# Changing a minibinder against a YgiT-type zinc finger protein

A strand glutamate, engaged through both its backbone and its charged side chain, stood out in this site on the YgiT-type zinc finger protein from a Deltaproteobacteria bacterium. All structures and binding outcomes here were computed rather than measured.

Target sequence: MKTMPGKCSQCGSRTYSGRTTMQTDLIEIQNIPCTVCQECGEEQIGQRVQKNIDKLLERAGKGKLKTRVVVM

Starting minibinder, 92 residues: SARAVRRFRRWLRKNGSRDIKRALREFLAEARRRKAAGLPANVRREVEEKNTRFSVDARGDEVRVVSFRYRNGNWSQRRFELSLDELEAAVN

Co-folded model of the target and the binder:
Amino acid sequence: MKTMPGKCSQCGSRTYSGRTTMQTDLIEIQNIPCTVCQECGEEQIGQRVQKNIDKLLERAGKGKLKTRVVVM
Amino acid sequence: SARAVRRFRRWLRKNGSRDIKRALREFLAEARRRKAAGLPANVRREVEEKNTRFSVDARGDEVRVVSFRYRNGNWSQRRFELSLDELEAAVN
């Protein structure tokens, strides 16, 4: 099923705006903007936010972050 | 709760790879051993696959399960909070 705006990619139910936390081996990223499915709880991250997360993870992997927690 | 067990069991049936299921069983075995020995059940296991990063982590009796998926340029996350007993019920 292709993801429609405001719809969950897993079940097609309506979503709402929320914030989430991603925990990895290197860092914890807090306050990540996402959409949350009101039925199944799947959290979807937009492309712009995904790119920012990828950059943070790349910097963490190269040892360029001094903190274990990053708040977005 | 019975709802928490049902939701994770459903997710696991749909998304649980062989490696994820093995990690869950190893996690449960270690957590049970530590609890039986009177130690804190602070246990963590991780699985990394091509498009999925999975973790299960215990702090005392509370278990946190997280799955991250990256597919076709889209990133999504599913999180569960369960007791140790609830996790065991869902895995069996």

That glutamate was the target's Glu43. The binder's fourth strand ran alongside it, with Gln77 and Trp75 pairing backbone to backbone with target Glu43 and Ile45, respectively. Each round changed the running best, initially this starting design.

## Round 1: Q77Y and R79N

The binder with Q77Y and R79N was a weaker predicted hit than the running best. Binder Gln77 had hydrogen-bonded to target Thr20, Glu43 and the Thr21 backbone, while binder Arg79 had bonded to Thr20 and formed a salt bridge with Glu43. The variant could not be placed reliably, perhaps because bulky tyrosine and short, neutral asparagine disrupted this polar network.

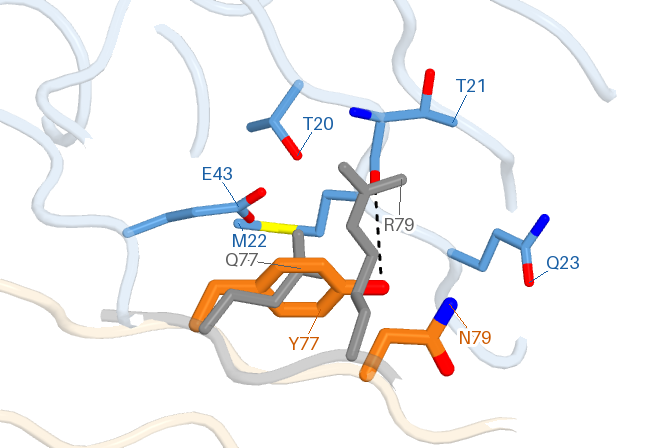
Q77Y and R79N, with old side chains in gray and new ones in orange, beside target Thr20, Thr21 and Glu43 in blue. Each close-up shows one of several predicted models, with close polar atoms joined by dashes; only those that persist from model to model count as bonds in the text.

## Round 2: E86D and A90V

The binder bearing E86D and A90V was predicted to stick about as well as the running best. Neither third-helix position touched the target steadily, before or after. Binder Trp75 lost its packing against target Ile45 at no evident cost, and the changes were not kept.

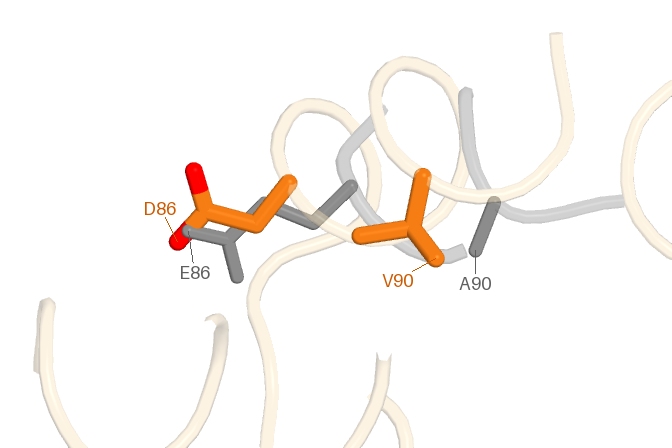
E86D and A90V, with no target residue near enough to draw.

## Round 3: G73L and R79Y

According to the prediction, G73L and R79Y made the binder worse at holding the target. Binder Gly73, in a loop, had only grazed target Gln47 and Gln50. No dependable complex emerged. Tyrosine could not replace the arginine's charge, but leucine may also have strained the loop.

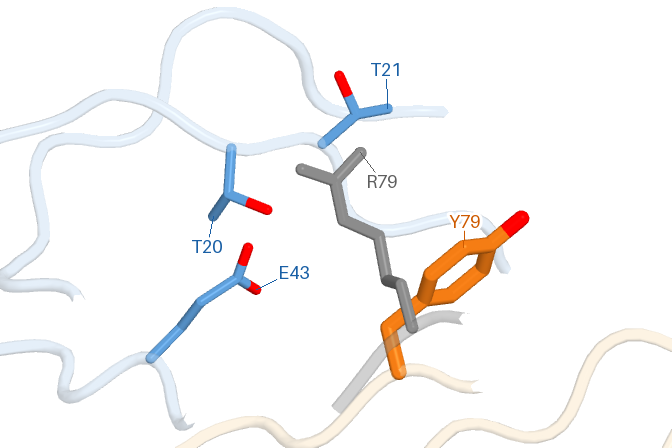
R79Y beside target Thr20, Thr21 and Glu43.

## Round 4: E46V and Y70F

With E46V and Y70F, the modelled binder bound much like the running best. Valine removed a like-charge pairing with target Asp25, and phenylalanine gave up faint contact with target Gln50 and Asp54. Binder Arg53 gained a salt bridge to Asp25 and binder Arg71 a hydrogen bond to target Gln10, without net benefit. Neither change was kept.

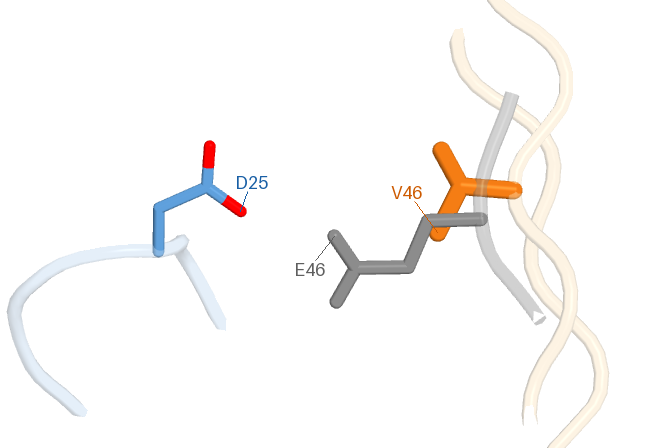
E46V beside target Asp25.

## Round 5: E46Y and R53L

The E46Y and R53L changes decreased the binder's predicted affinity. Binder Glu46 had sat near target Asp25, while binder Arg53 had no lasting target contact. The variant's placement was uncertain, and the old contacts did not explain the loss.

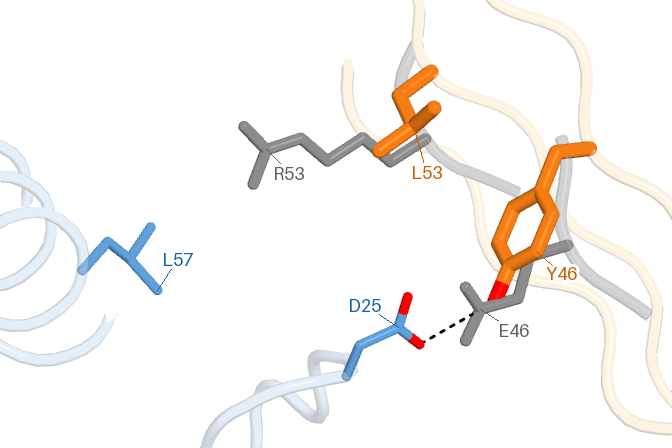
E46Y and R53L near target Asp25 and Leu57.

## Round 6: R78L and R79Y

The binder with R78L and R79Y was computed to be a weaker hit. Binder Arg78 had hydrogen-bonded to the target's Cys40 backbone and rested against Cys40 and Gly41. No convincing complex formed, possibly because both arginines were removed beside the target's acidic Glu42 and Glu43.

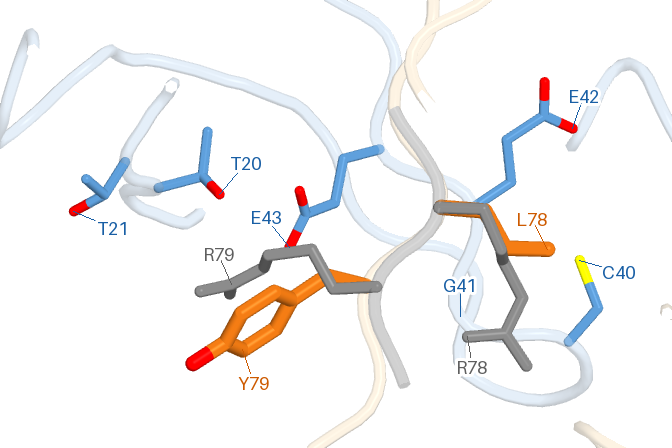
R78L and R79Y with target Thr20, Cys40, Gly41, Glu42 and Glu43.

## Round 7: E46Y and R78Q

The binder bearing E46Y and R78Q was expected to stick worse than the running best. Its position on the target was unresolved. Glutamine may have been too short to reach the target's Cys40 backbone, but E46Y had also appeared in round 5, so either change could have been responsible.

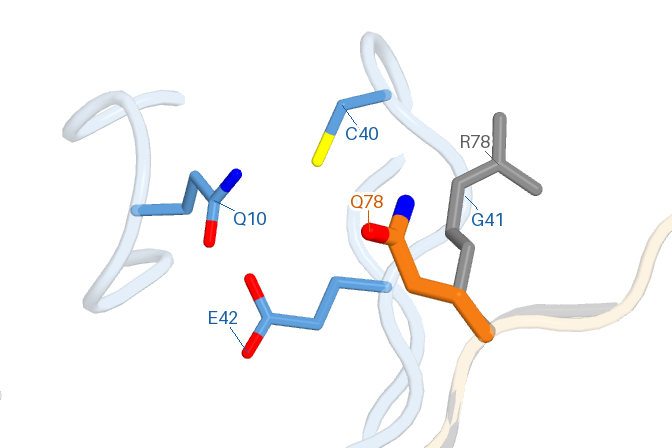
R78Q near target Gln10, Cys40, Gly41 and Glu42.

## Round 8: G73S and R79E

In the prediction, G73S and R79E left the binder worse at holding the target. No trustworthy arrangement emerged. Glutamate put a negative charge where arginine had paired with target Glu43. Every replacement of binder Arg79 removed its positive charge and fared worse, suggesting that the salt bridge mattered, though none was tested alone.

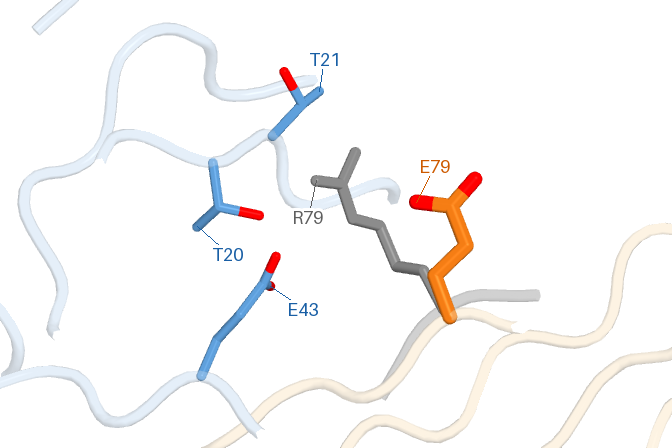
R79E beside target Thr20, Thr21 and Glu43.

## Round 9: K14N and Q77D

With K14N and Q77D, the binder was predicted to bind more loosely. Binder Lys14, in the first helix, had merely brushed target Gln10. The variant had no reliable placement, but aspartate plausibly fell short of the glutamine's partners and repelled target Glu43.

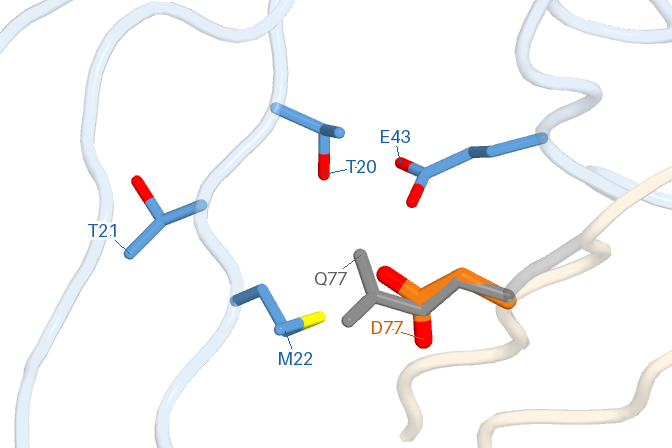
Q77D laid onto the earlier design's pose, with target Thr20, Thr21, Met22 and Glu43.

## Round 10: R64S and N74H

The R64S and N74H changes lowered the binder's computed affinity. Binder Arg64, in the third strand, had hydrogen-bonded to target Gln23, while binder Asn74 scarcely reached target Gln50. Serine probably could not span the gap to Gln23, but without a dependable complex the cause stayed open.

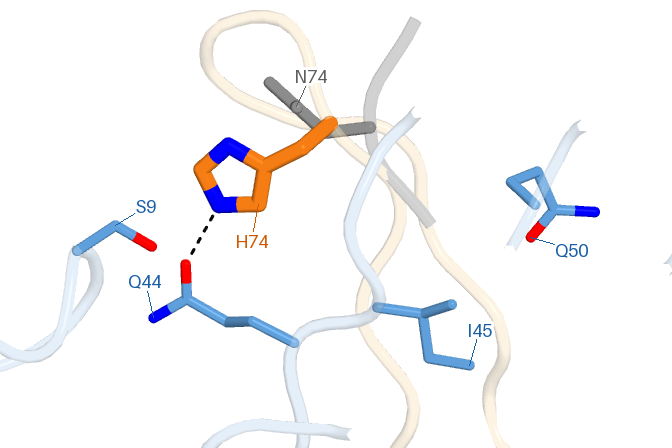
N74H near target Ser9, Gln44, Ile45 and Gln50.

## Round 11: F68Q and W75L

The binder with F68Q and W75L was a far stronger predicted hit and became the running best. Binder Phe68, in the third strand, had packed against target Met22, which glutamine only skimmed. Binder Leu75 kept the backbone pairing with target Ile45 and the packing against Ile45 and Gln50, losing a backbone hydrogen bond to Gln50. No new contact explained the gain. Smaller side chains may have let the strands settle together more easily.

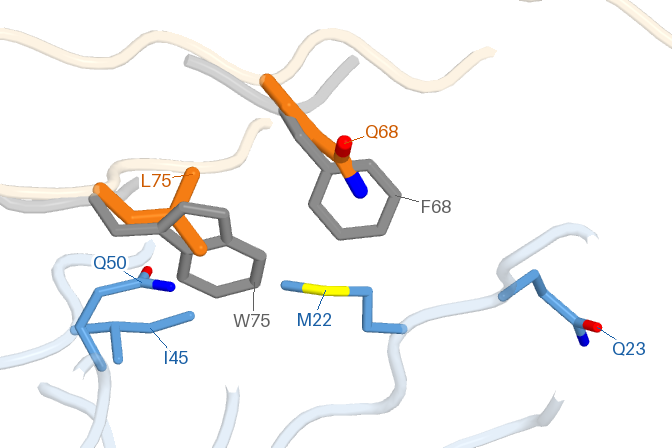
W75L and F68Q with target Met22, Gln23, Ile45 and Gln50.

## Round 12: N74G and L75T

The binder bearing N74G and L75T was predicted to stick far better, and both changes were carried forward. Binder Thr75 retained the pairing and packing with target Ile45, and added packing against Met22, a backbone hydrogen bond to Gln44 and a hydrogen bond to Gln50. Binder Gly74 lay lightly along target Gln44 to Gln47 and Gln50, while binder Ser76 stopped packing against Gln44.

Threonine favors strands and offers both a methyl and a hydroxyl, which seemed to suit this partly greasy, partly polar patch. Glycine may also have helped by easing the adjacent turn.

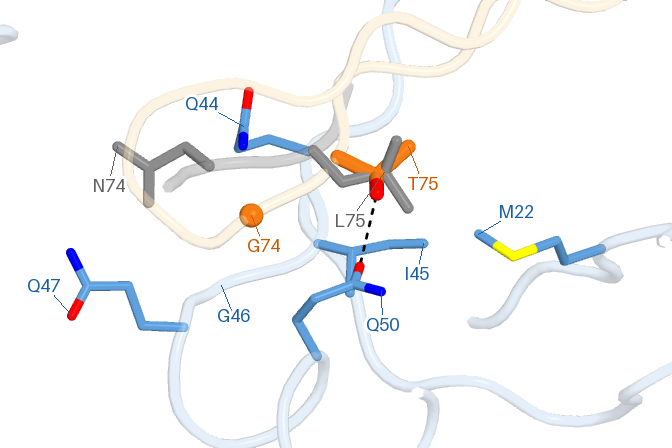
L75T and N74G with target Met22, Gln44, Ile45, Gly46, Gln47 and Gln50.

## Round 13: S55L and Y70F

According to the prediction, S55L and Y70F made the binder about equally good at holding the target. These positions, in its second and third strands, had no persistent target contact in either form. The running best stayed.

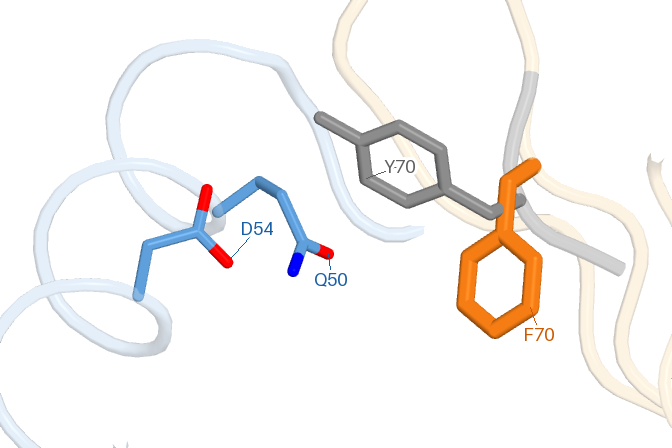
Y70F near target Gln50 and Asp54.

## Round 14: S55L and T75L

With S55L and T75L, the modelled binder bound more loosely. Binder Leu75 still paired with target Ile45 but lost the Met22 packing and the hydrogen bonds to Gln44 and Gln50. A new salt bridge from binder Arg44 to target Asp25 did not compensate. Since S55L had just been tolerated, T75L was the likelier cause.

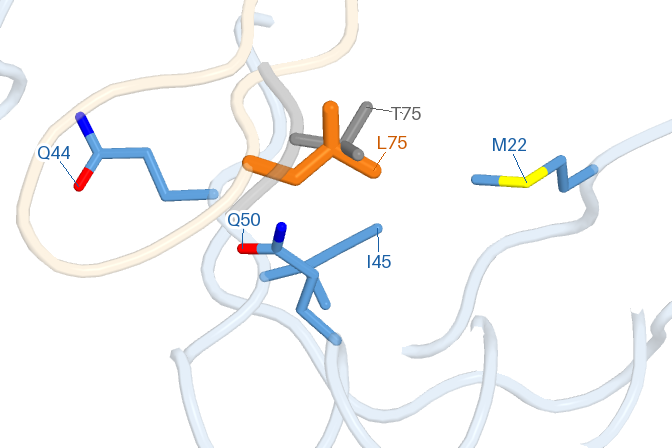
T75L with target Met22, Gln44, Ile45 and Gln50.

## Round 15: R71K and T75L

The R71K and T75L changes reduced the binder's predicted affinity. Binder Arg71, in the third strand, had formed a salt bridge with target Glu42, whereas lysine only grazed target Ser9 and Gln44. Leucine again lost the contacts with target Met22 and Gln44, and binder Asn72 lost its backbone bond to target Gln47.

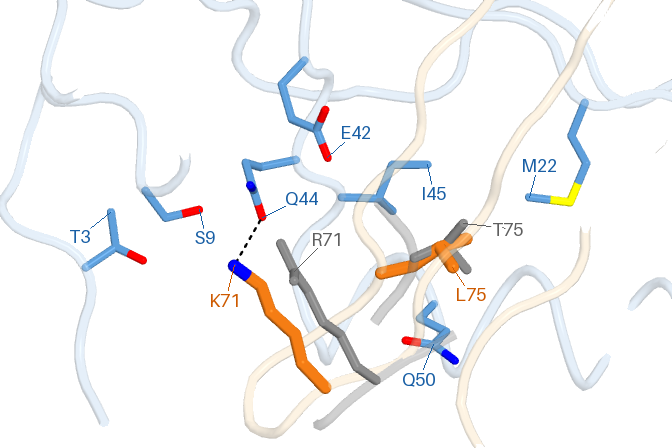
T75L and R71K with target Ser9, Met22, Glu42, Gln44, Ile45 and Gln50.

## Round 16: D57A and T75L

The binder with D57A and T75L was a weaker computed hit. Binder position 57, in the second strand, made no steady target contact either way. Leucine shed the same contacts as in round 14, and a hydrogen bond from binder Arg64 to target Gln23 did not offset this, again pointing to the missing threonine.

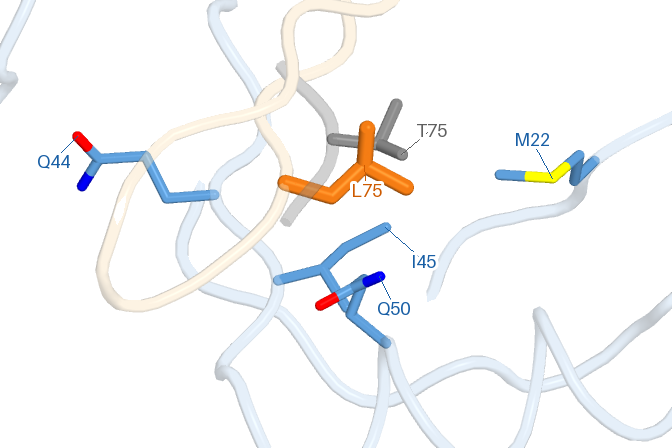
T75L beside target Met22, Gln44, Ile45 and Gln50.

## Round 17: R69E and Q77A

The binder bearing R69E and Q77A was predicted to stick far worse than the running best. Binder Ala77 kept the backbone pairing with target Glu43 but lost the side-chain hydrogen bonds to Thr20, Thr21 and Glu43. Binder Arg79 picked up the Thr21 backbone, binder Arg78 shifted its packing from target Gly41 to Cys40, and binder Glu48 approached the like-charged target Asp25. Binder position 69 had no steady target contact, so the lost glutamine was the likelier cause, although the charge reversal may have contributed.

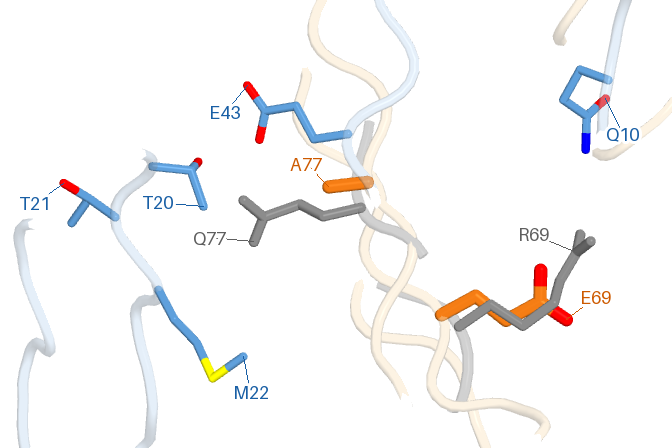
Q77A and R69E with target Gln10, Thr20, Thr21, Met22 and Glu43.

## Round 18: E62R and T75M

In the prediction, E62R and T75M made the binder worse at holding the target. Binder position 62, in the third strand, had no lasting contact before or after. Binder Met75 retained only the backbone pairing with target Ile45, suggesting that a long, flexible chain without a hydroxyl fitted less well than threonine.

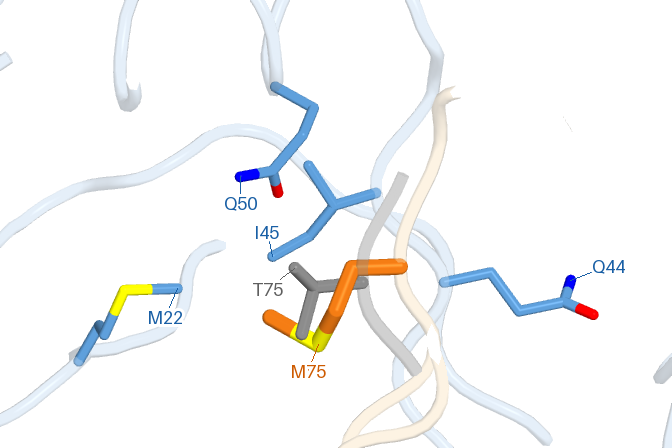
T75M with target Met22, Gln44, Ile45 and Gln50.

## Round 19: R71K and S76M

With R71K and S76M, the binder was predicted to bind much like the running best, which stayed. Binder Met76 traded serine's hydrogen bond to target Glu42 for packing against Gln10 and Glu42. Lysine lost the salt bridge to Glu42, and binder Asn72 and Thr75 lost backbone bonds to target Gln47 and Gln44, respectively. The new packing may have balanced these losses.

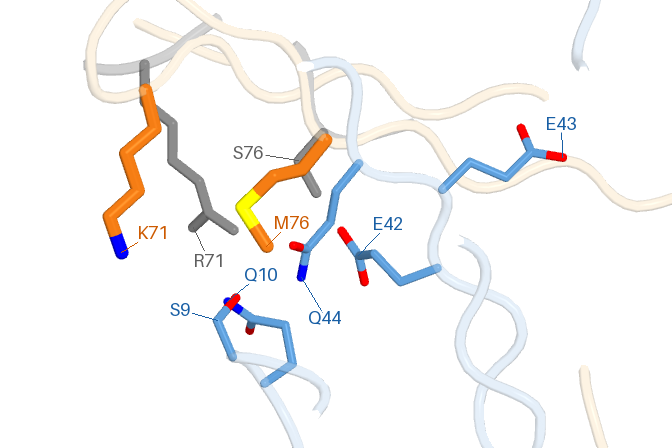
S76M and R71K with target Ser9, Gln10, Glu42, Glu43 and Gln44.

## What this target wants from a binder

The best design carried F68Q, N74G and W75T, the last by way of leucine, and was predicted to bind far better than the start, with a confidently modelled interface.

Final sequence: SARAVRRFRRWLRKNGSRDIKRALREFLAEARRRKAAGLPANVRREVEEKNTRFSVDARGDEVRVVSQRYRNGGTSQRRFELSLDELEAAVN

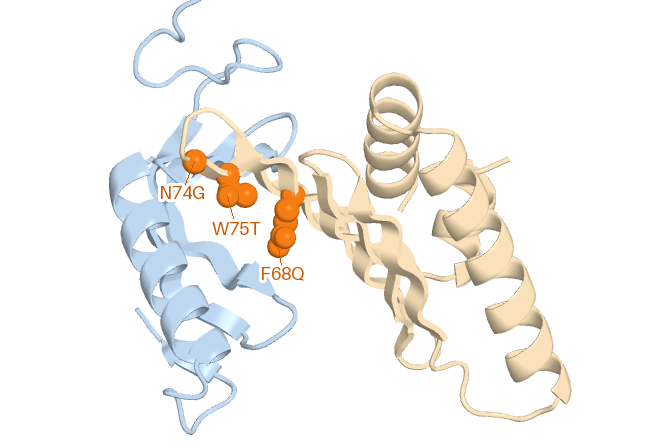
The final complex, with the target pale blue, the binder pale orange and side chains that differ from the start as orange spheres.

The predictions favored a binder strand, positions 75 to 79, paired with the target backbone at Glu43 and Ile45. At binder position 75 they preferred compact threonine, which packed against target Met22 and Ile45 and hydrogen-bonded to Gln50. Binder Gln68 and Gly74 accompanied the gains, but their own shares were never isolated.

They also favored a long, neutral hydrogen-bonding side chain, glutamine, at binder position 77, facing target Thr20, Thr21 and Glu43. Arginines appeared to suit positions 78 and 79, reaching the target's Cys40 backbone and Glu43 charge, while position 76 accepted serine or methionine.

The predictions disfavored designs that swapped binder Thr75 for a larger hydrophobic residue, replaced Gln77, or removed the charge of Arg78 or Arg79, although all such changes came in pairs. Changes away from the interface brought no predicted gain.